# Editing a minibinder against a SmpA / OmlA family protein

The target is a SmpA / OmlA family protein from Bradyrhizobium erythrophlei.

Target sequence: MVLACVPGNARATCGVTRASYAALQMLMAYSDVVKTLGCEGEHIFDRKDDPSMVSYEYMWDGAAPRSSVSLVFGNGKLMSMSQYNLD

Starting binder: QSIKSKIFSFKEGGIPVKKTGEELLKYIQEKAEEYAKRLTSEKGLSEEERERRKRIIKHIKDRIDSLKKNIKNNKAEEFAEQSYNLLLLLAQ

In silico complex, binder last:
């Protein structure tokens, strides 16, 4: 028996659903996104396209097979949202 | 008009580029292979960093799968947005 908790436990696994993705709003802070999605994202890289704005891209697994979400934060706030294969 | 034959216009390094959807998907697949090789060829990485990079490569494969599904389902706007965002990542 694994130590996994009920589905949606932020410690064990996280699968972003279309519903949780739809609950995201532009300009949310990263911490608020984590609360909404139920888990931390995977930091990919820092975007430095614009020297006046430091940007970070994070990815989450989606609940559906081969699905994911990509979120970009500029100056600590959600600036871009993309989803791939969400149900 | 199918996405495979539709022309997608964008800028790459400030230079105008036009590709059909089929050409764009193939280009992305090539860039993803190059990126994955860069991510996995570095020596001296911790086990944690190696696992993180494997997860990133998996996410890129999932994004490419989404592009293929959008071609099949004729979702041109979603295909274009996903393609452009992925190319930005792969240019790292």
């Amino acid at each position: 028996m694994v130590l996994a908790c009920v589905p949606g436990n932020a410690r064990a696994t996280c699968g972003v659903t279309r519903a949780s993705y739809a609950a995201l709003q532009m300009l949310m802070a990263y911490s608020d996104v984590v609360k909404t999605l139920g888990c931390e994202g995977e930091h990919i890289f820092d975007r430095k396209d614009d020297p006046s704005m430091v940007s970070y891209e994070y990815m989450w697994d989606g609940a559906a097979p081969r699905s994911s979400v990509s979120l970009v934060f500029g100056n600590g706030k959600l600036m871009s949202m993309s989803q791939y294969n969400l149900d | 008009q199918s996405i495979k034959s539709k022309i997608f216009s964008f800028k790459e390094g400030g230079i105008p580029v036009k590709k059909t959807g089929e050409e764009l998907l193939k280009y992305i697949q090539e860039k993803a292979e190059e990126y994955a090789k860069r991510l996995t060829s570095e020596k001296g990485l911790s086990e944690e960093e190696r696992e993180r990079r494997k997860r990133i490569i998996k996410h890129i494969k999932d994004r490419i799968d989404s592009l293929k599904k959008n071609i099949k389902n004729n979702k041109a706007e979603e295909f274009a947005e996903q393609s452009y965002n992925l190319l930005l990542l792969l240019a790292q």

All structures and effects described here are predictions from a structural model, plausible but untested by experiment.

## 1. E81D and L88M

Together, E81D and L88M left the modelled interaction about the same, so the starting design remained the reference. On binder helix 3, E81 had only grazed target M81 and S82, and L88 target R47. Neither replacement made a lasting contact, suggesting that these positions were peripheral.

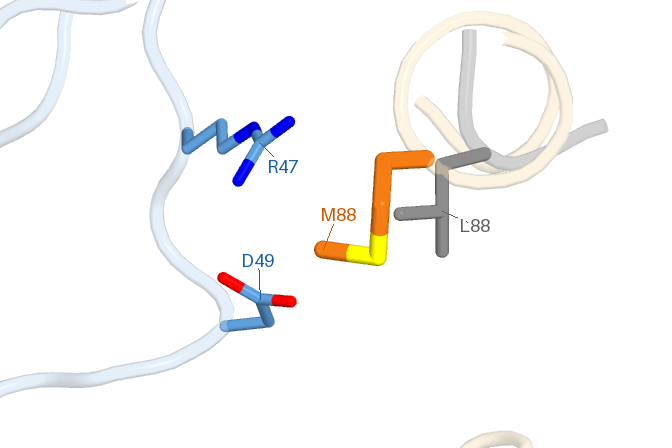
L88M near target R47 and D49, with the old side chain gray, the new one orange and target residues blue. Only one of the repeated predictions is pictured each time, with dashes for its possible hydrogen bonds; a bond that most other predictions lack is treated as absent in the text.

## 2. Q92N

Q92N made little difference to the modelled interaction and was not kept. The binder's terminal glutamine had rested against target F45, whereas the shorter asparagine only brushed target D46, R47 and K48. That packing seemed dispensable.

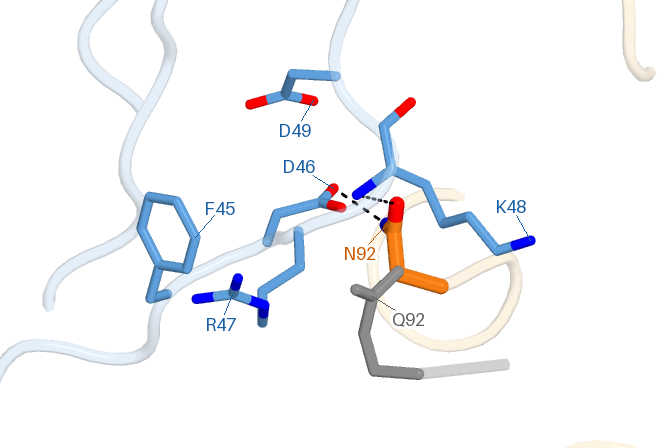
Q92N beside target F45, D46, R47 and K48.

## 3. R55D and Q92A

With R55D and Q92A, the modelled interaction became far weaker, and the mutant was dropped. No reliable binding arrangement emerged. R55, on binder helix 2, had formed a salt bridge with target E42, which aspartate would repel. That was the likelier cause, although alanine also removed the side chain that had met target F45.

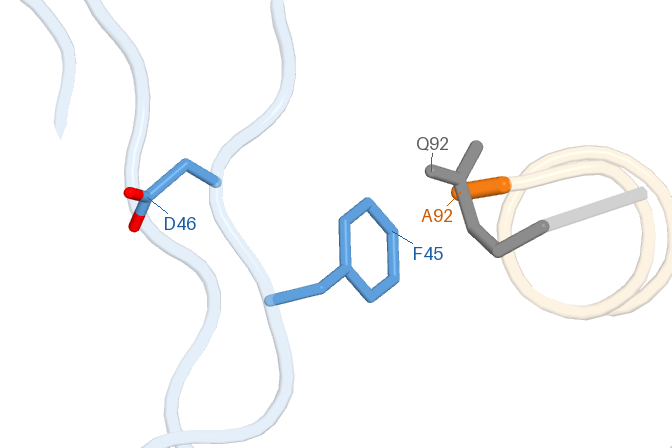
Q92A laid onto the earlier design's pose, near target F45 and D46.

## 4. S66Q

S66Q strengthened the modelled interaction and became the reference. Like serine, the glutamine on binder helix 2 lay against target Y84, but it also hydrogen-bonded to the backbone of target N85. Binder K58 and H59 gained bonds to target S67 and S68, respectively, while some helix 3 bonds disappeared. The benefit may have come from helix 2 settling differently.

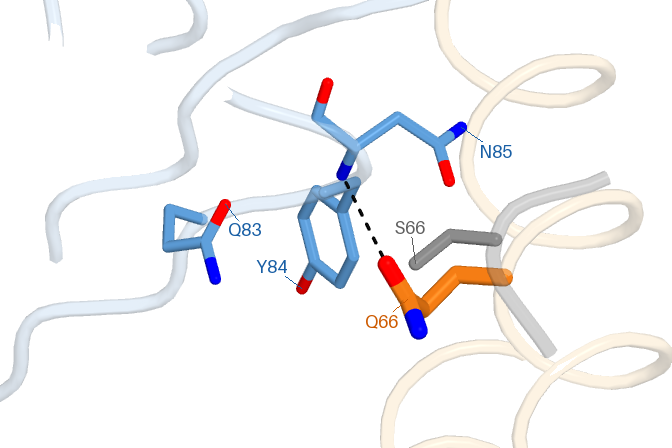
S66Q beside target Q83, Y84 and N85.

## 5. I56L and D62N

The modelled interaction grew stronger with I56L and D62N, both on helix 2, and this mutant became the reference. Leucine kept isoleucine's contact with target I44 and also reached target M59, extending the hydrophobic packing. Asparagine preserved aspartate's contacts around target R66 to S68 and added a hydrogen bond to the S67 backbone. Either edit could have been responsible.

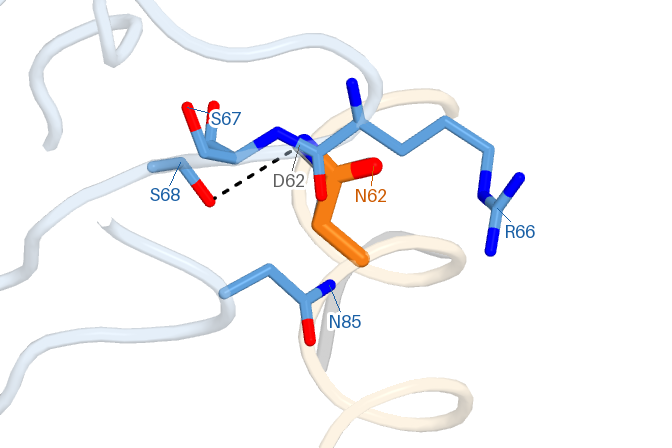
D62N among target R66, S67, S68 and N85.

## 6. N62D and R63Y

Combining N62D with R63Y greatly weakened the modelled interaction, and neither was kept. The model could not place the binder with confidence. Binder R63 had paired with target E57 and leaned on target Y84. Since earlier designs accommodated D62, the rigid tyrosine ring was the more plausible obstacle.

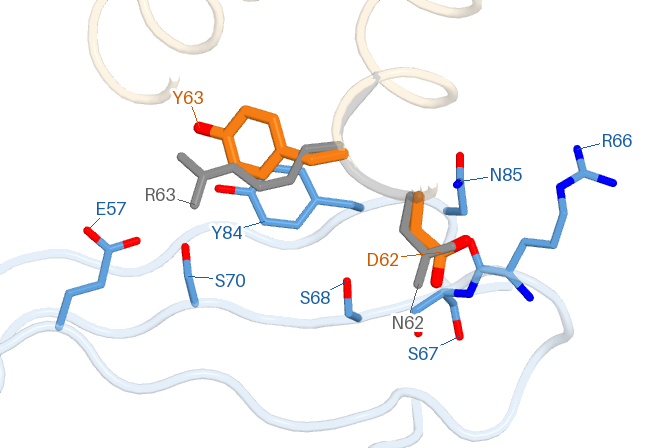
R63Y and N62D laid onto the earlier design's pose, near target E57, R66, S68 and Y84.

## 7. L89Y

L89Y weakened the modelled interaction and was discarded. Both side chains reached from binder helix 3 to target I44 and F45, but the mutant lost the contact between binder L56 and target M59. The larger ring may have disturbed neighboring packing.

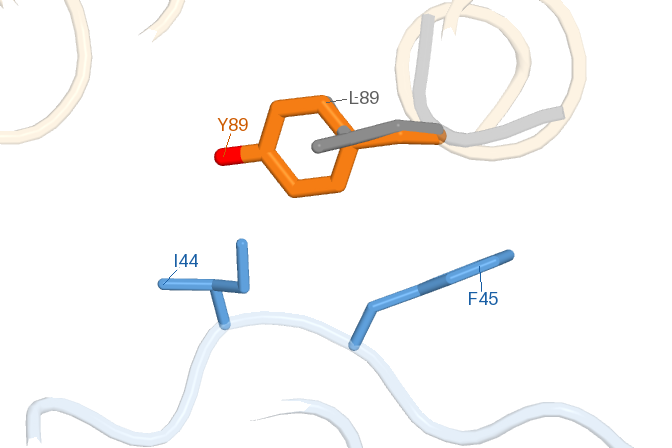
L89Y against target I44 and F45.

## 8. R55D and Q66K

R55D with Q66K gave a far weaker modelled interaction, so the reference stood. Again the binder's placement was uncertain. Aspartate removed the salt bridge to target E42, while lysine replaced the amide that had bonded to the target N85 backbone. This second collapse cast suspicion on R55D, though it was never tested alone.

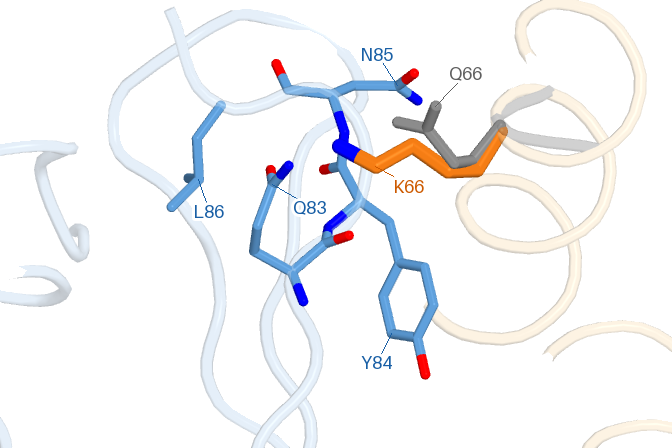
Q66K laid onto the earlier design's pose, near target Q83, Y84 and N85.

## 9. N62E

After N62E, the modelled interaction was essentially unchanged, and asparagine stayed. Glutamate still lay against target R66 and S67 and hydrogen-bonded to target S68. It gave up the bond to the target S67 backbone, which apparently mattered little.

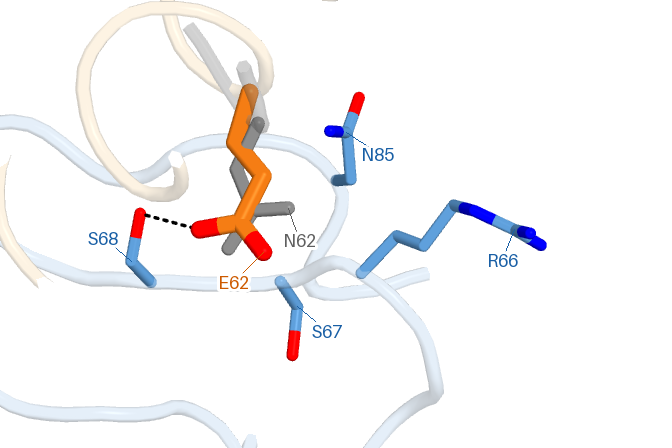
N62E among target R66, S67, S68 and N85.

## 10. R55Y and K69T

The pair R55Y and K69T made the modelled interaction weaker and was set aside. Tyrosine traded the salt bridge with target E42 for contact with target R11 and M59. Farther along binder helix 2, threonine lost lysine's hydrogen bond to target N85. Either loss could have contributed, even though binder R52 and D65 picked up those partners.

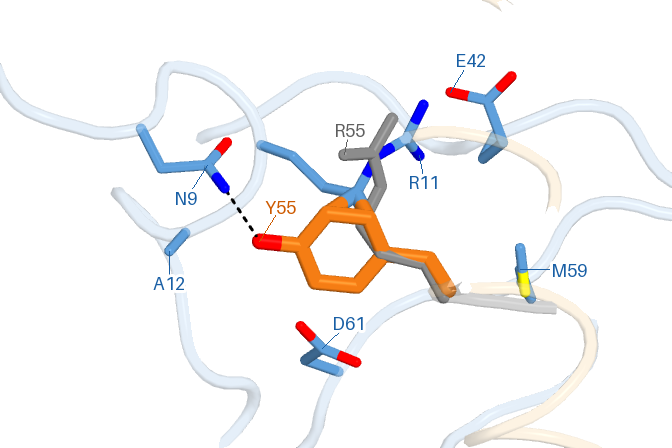
R55Y near target R11, E42 and M59.

## 11. L56I and L89F

L56I plus L89F also weakened the modelled interaction, leaving the reference in place. Both new side chains touched target I44, but isoleucine no longer reached target M59, and phenylalanine lost target F45. Leucine seemed to fit this hydrophobic patch better, although the two effects could not be separated.

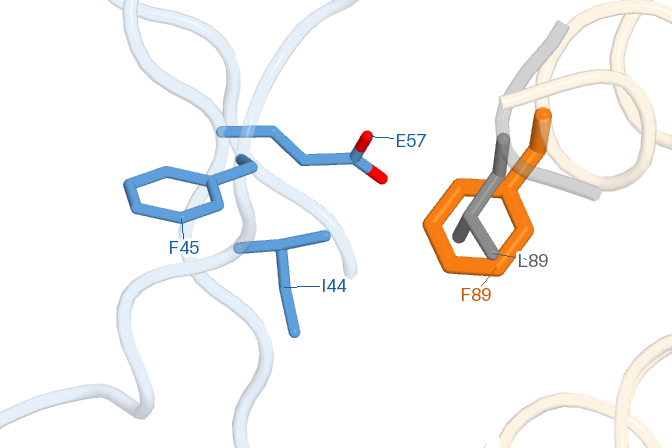
L89F near target I44, F45 and E57.

## 12. R63A and Q66S

R63A and Q66S produced a stronger modelled interaction and a new reference. The binder shifted, and both smaller side chains still met target Y84. Alanine gave up the salt bridge to target E57, while the restored serine kept the bond to the target N85 backbone. Binder D65 and E78 gained hydrogen bonds to target N85 and Q83, respectively.

Less bulk may have let helix 2 sit more comfortably. Since glutamine had helped alongside binder R63, the preference at position 66 probably depended on its neighbors.

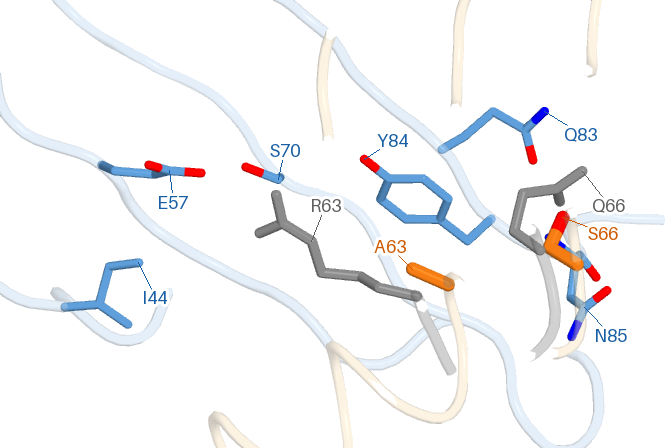
Q66S and R63A near target E57, Y84 and N85.

## 13. R55W

On its own, R55W weakened the modelled interaction and was not retained. Tryptophan spread across target E42, M59, W60 and D61 and hydrogen-bonded to D61, but it could not form a salt bridge with E42. As the other edits here had suggested, positive charge seemed more valuable than extra contact area.

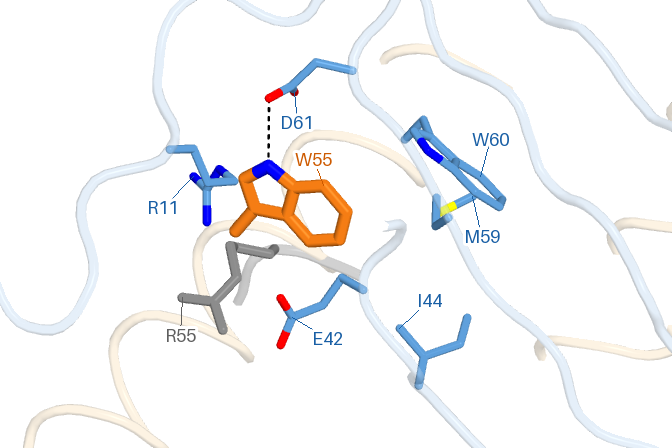
R55W against target E42, M59, W60 and D61.

## 14. L39F and Q82K

The modelled interaction was much weaker with L39F and Q82K, so both were dropped. Position 39, on binder helix 1, had no lasting target contact with either side chain. On helix 3, lysine preserved glutamine's contacts with target Y84 and the Q83 backbone. Binder S66 and E78 lost hydrogen bonds, but the contacts did not readily explain so large an effect.

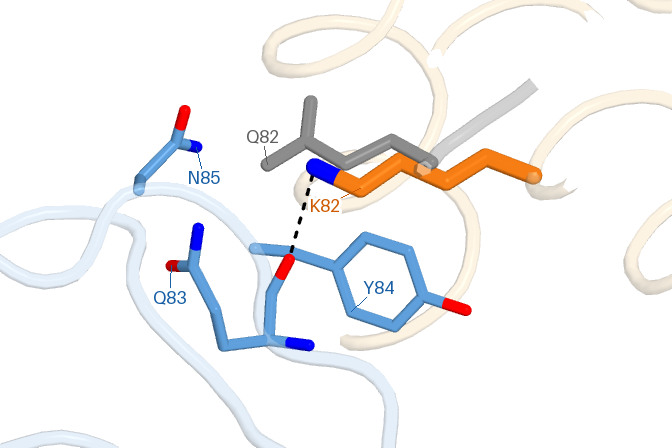
Q82K beside target Q83, Y84 and N85.

## 15. N62R

N62R left the modelled interaction about level and was not adopted. Arginine kept the contacts with target R66 and S68, and added a salt bridge to target D61 and a bond to the target S67 backbone. With glutamate also tolerated earlier, this position appeared fairly indifferent to charge.

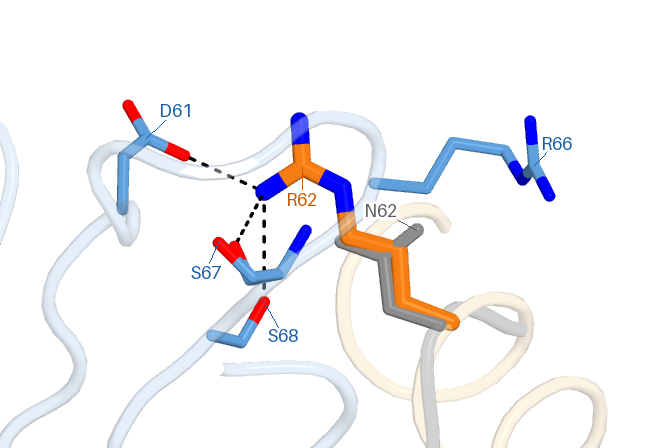
N62R among target D61, R66, S67 and S68.

## 16. R53L and Q92E

No clear change in the modelled interaction followed R53L and Q92E, and the reference stayed. On binder helix 2, leucine lost arginine's contact with target F45. The terminal glutamate settled against F45 instead of hydrogen-bonding to target R47 and E57, as glutamine had. These contacts appeared exchangeable.

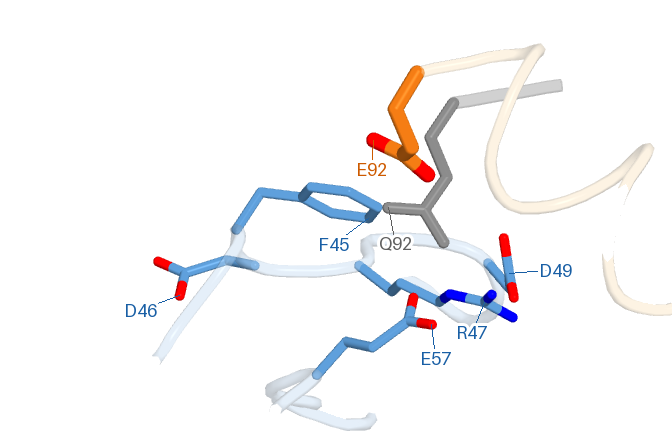
Q92E near target F45, R47 and E57.

## What this target wants from a binder

The best design was mutant 12, carrying I56L, D62N and R63A, with position 66 back at serine. Its modelled interaction was far stronger than the starting design's, and its interface was predicted with confidence.

Final binder: QSIKSKIFSFKEGGIPVKKTGEELLKYIQEKAEEYAKRLTSEKGLSEEERERRKRLIKHIKNAIDSLKKNIKNNKAEEFAEQSYNLLLLLAQ

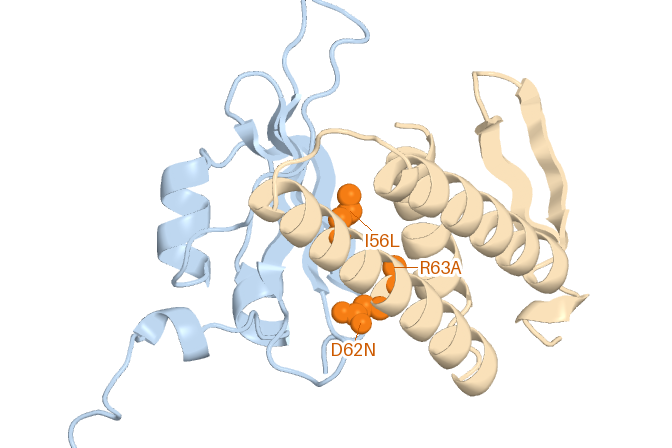
The whole final complex, with the target pale blue, the binder pale orange and side chains that differ from the start as orange spheres.

The predictions favored an interface carried by binder helix 2, supported by helix 3. They preferred arginine at binder position 55, facing target E42, and leucines at 56 and 89, against target I44. Beside target Y84, the small pair A63 and S66 did best. Position 62 accepted varied polar side chains that could hydrogen-bond to target S68, while the edits at 53, 81 and 88 and the polar swaps at 92 mattered little.

Other binder contacts were never edited, so their importance remained untested: K58 with target D61, H59 with target M59 and S68, D65 with target R66 and N85, and E78 with target Q83.

The predictions argued against aromatic rings at binder positions 55 and 89. R55D, R63Y, Q66K, L39F and Q82K also warranted caution, though each appeared only alongside another edit.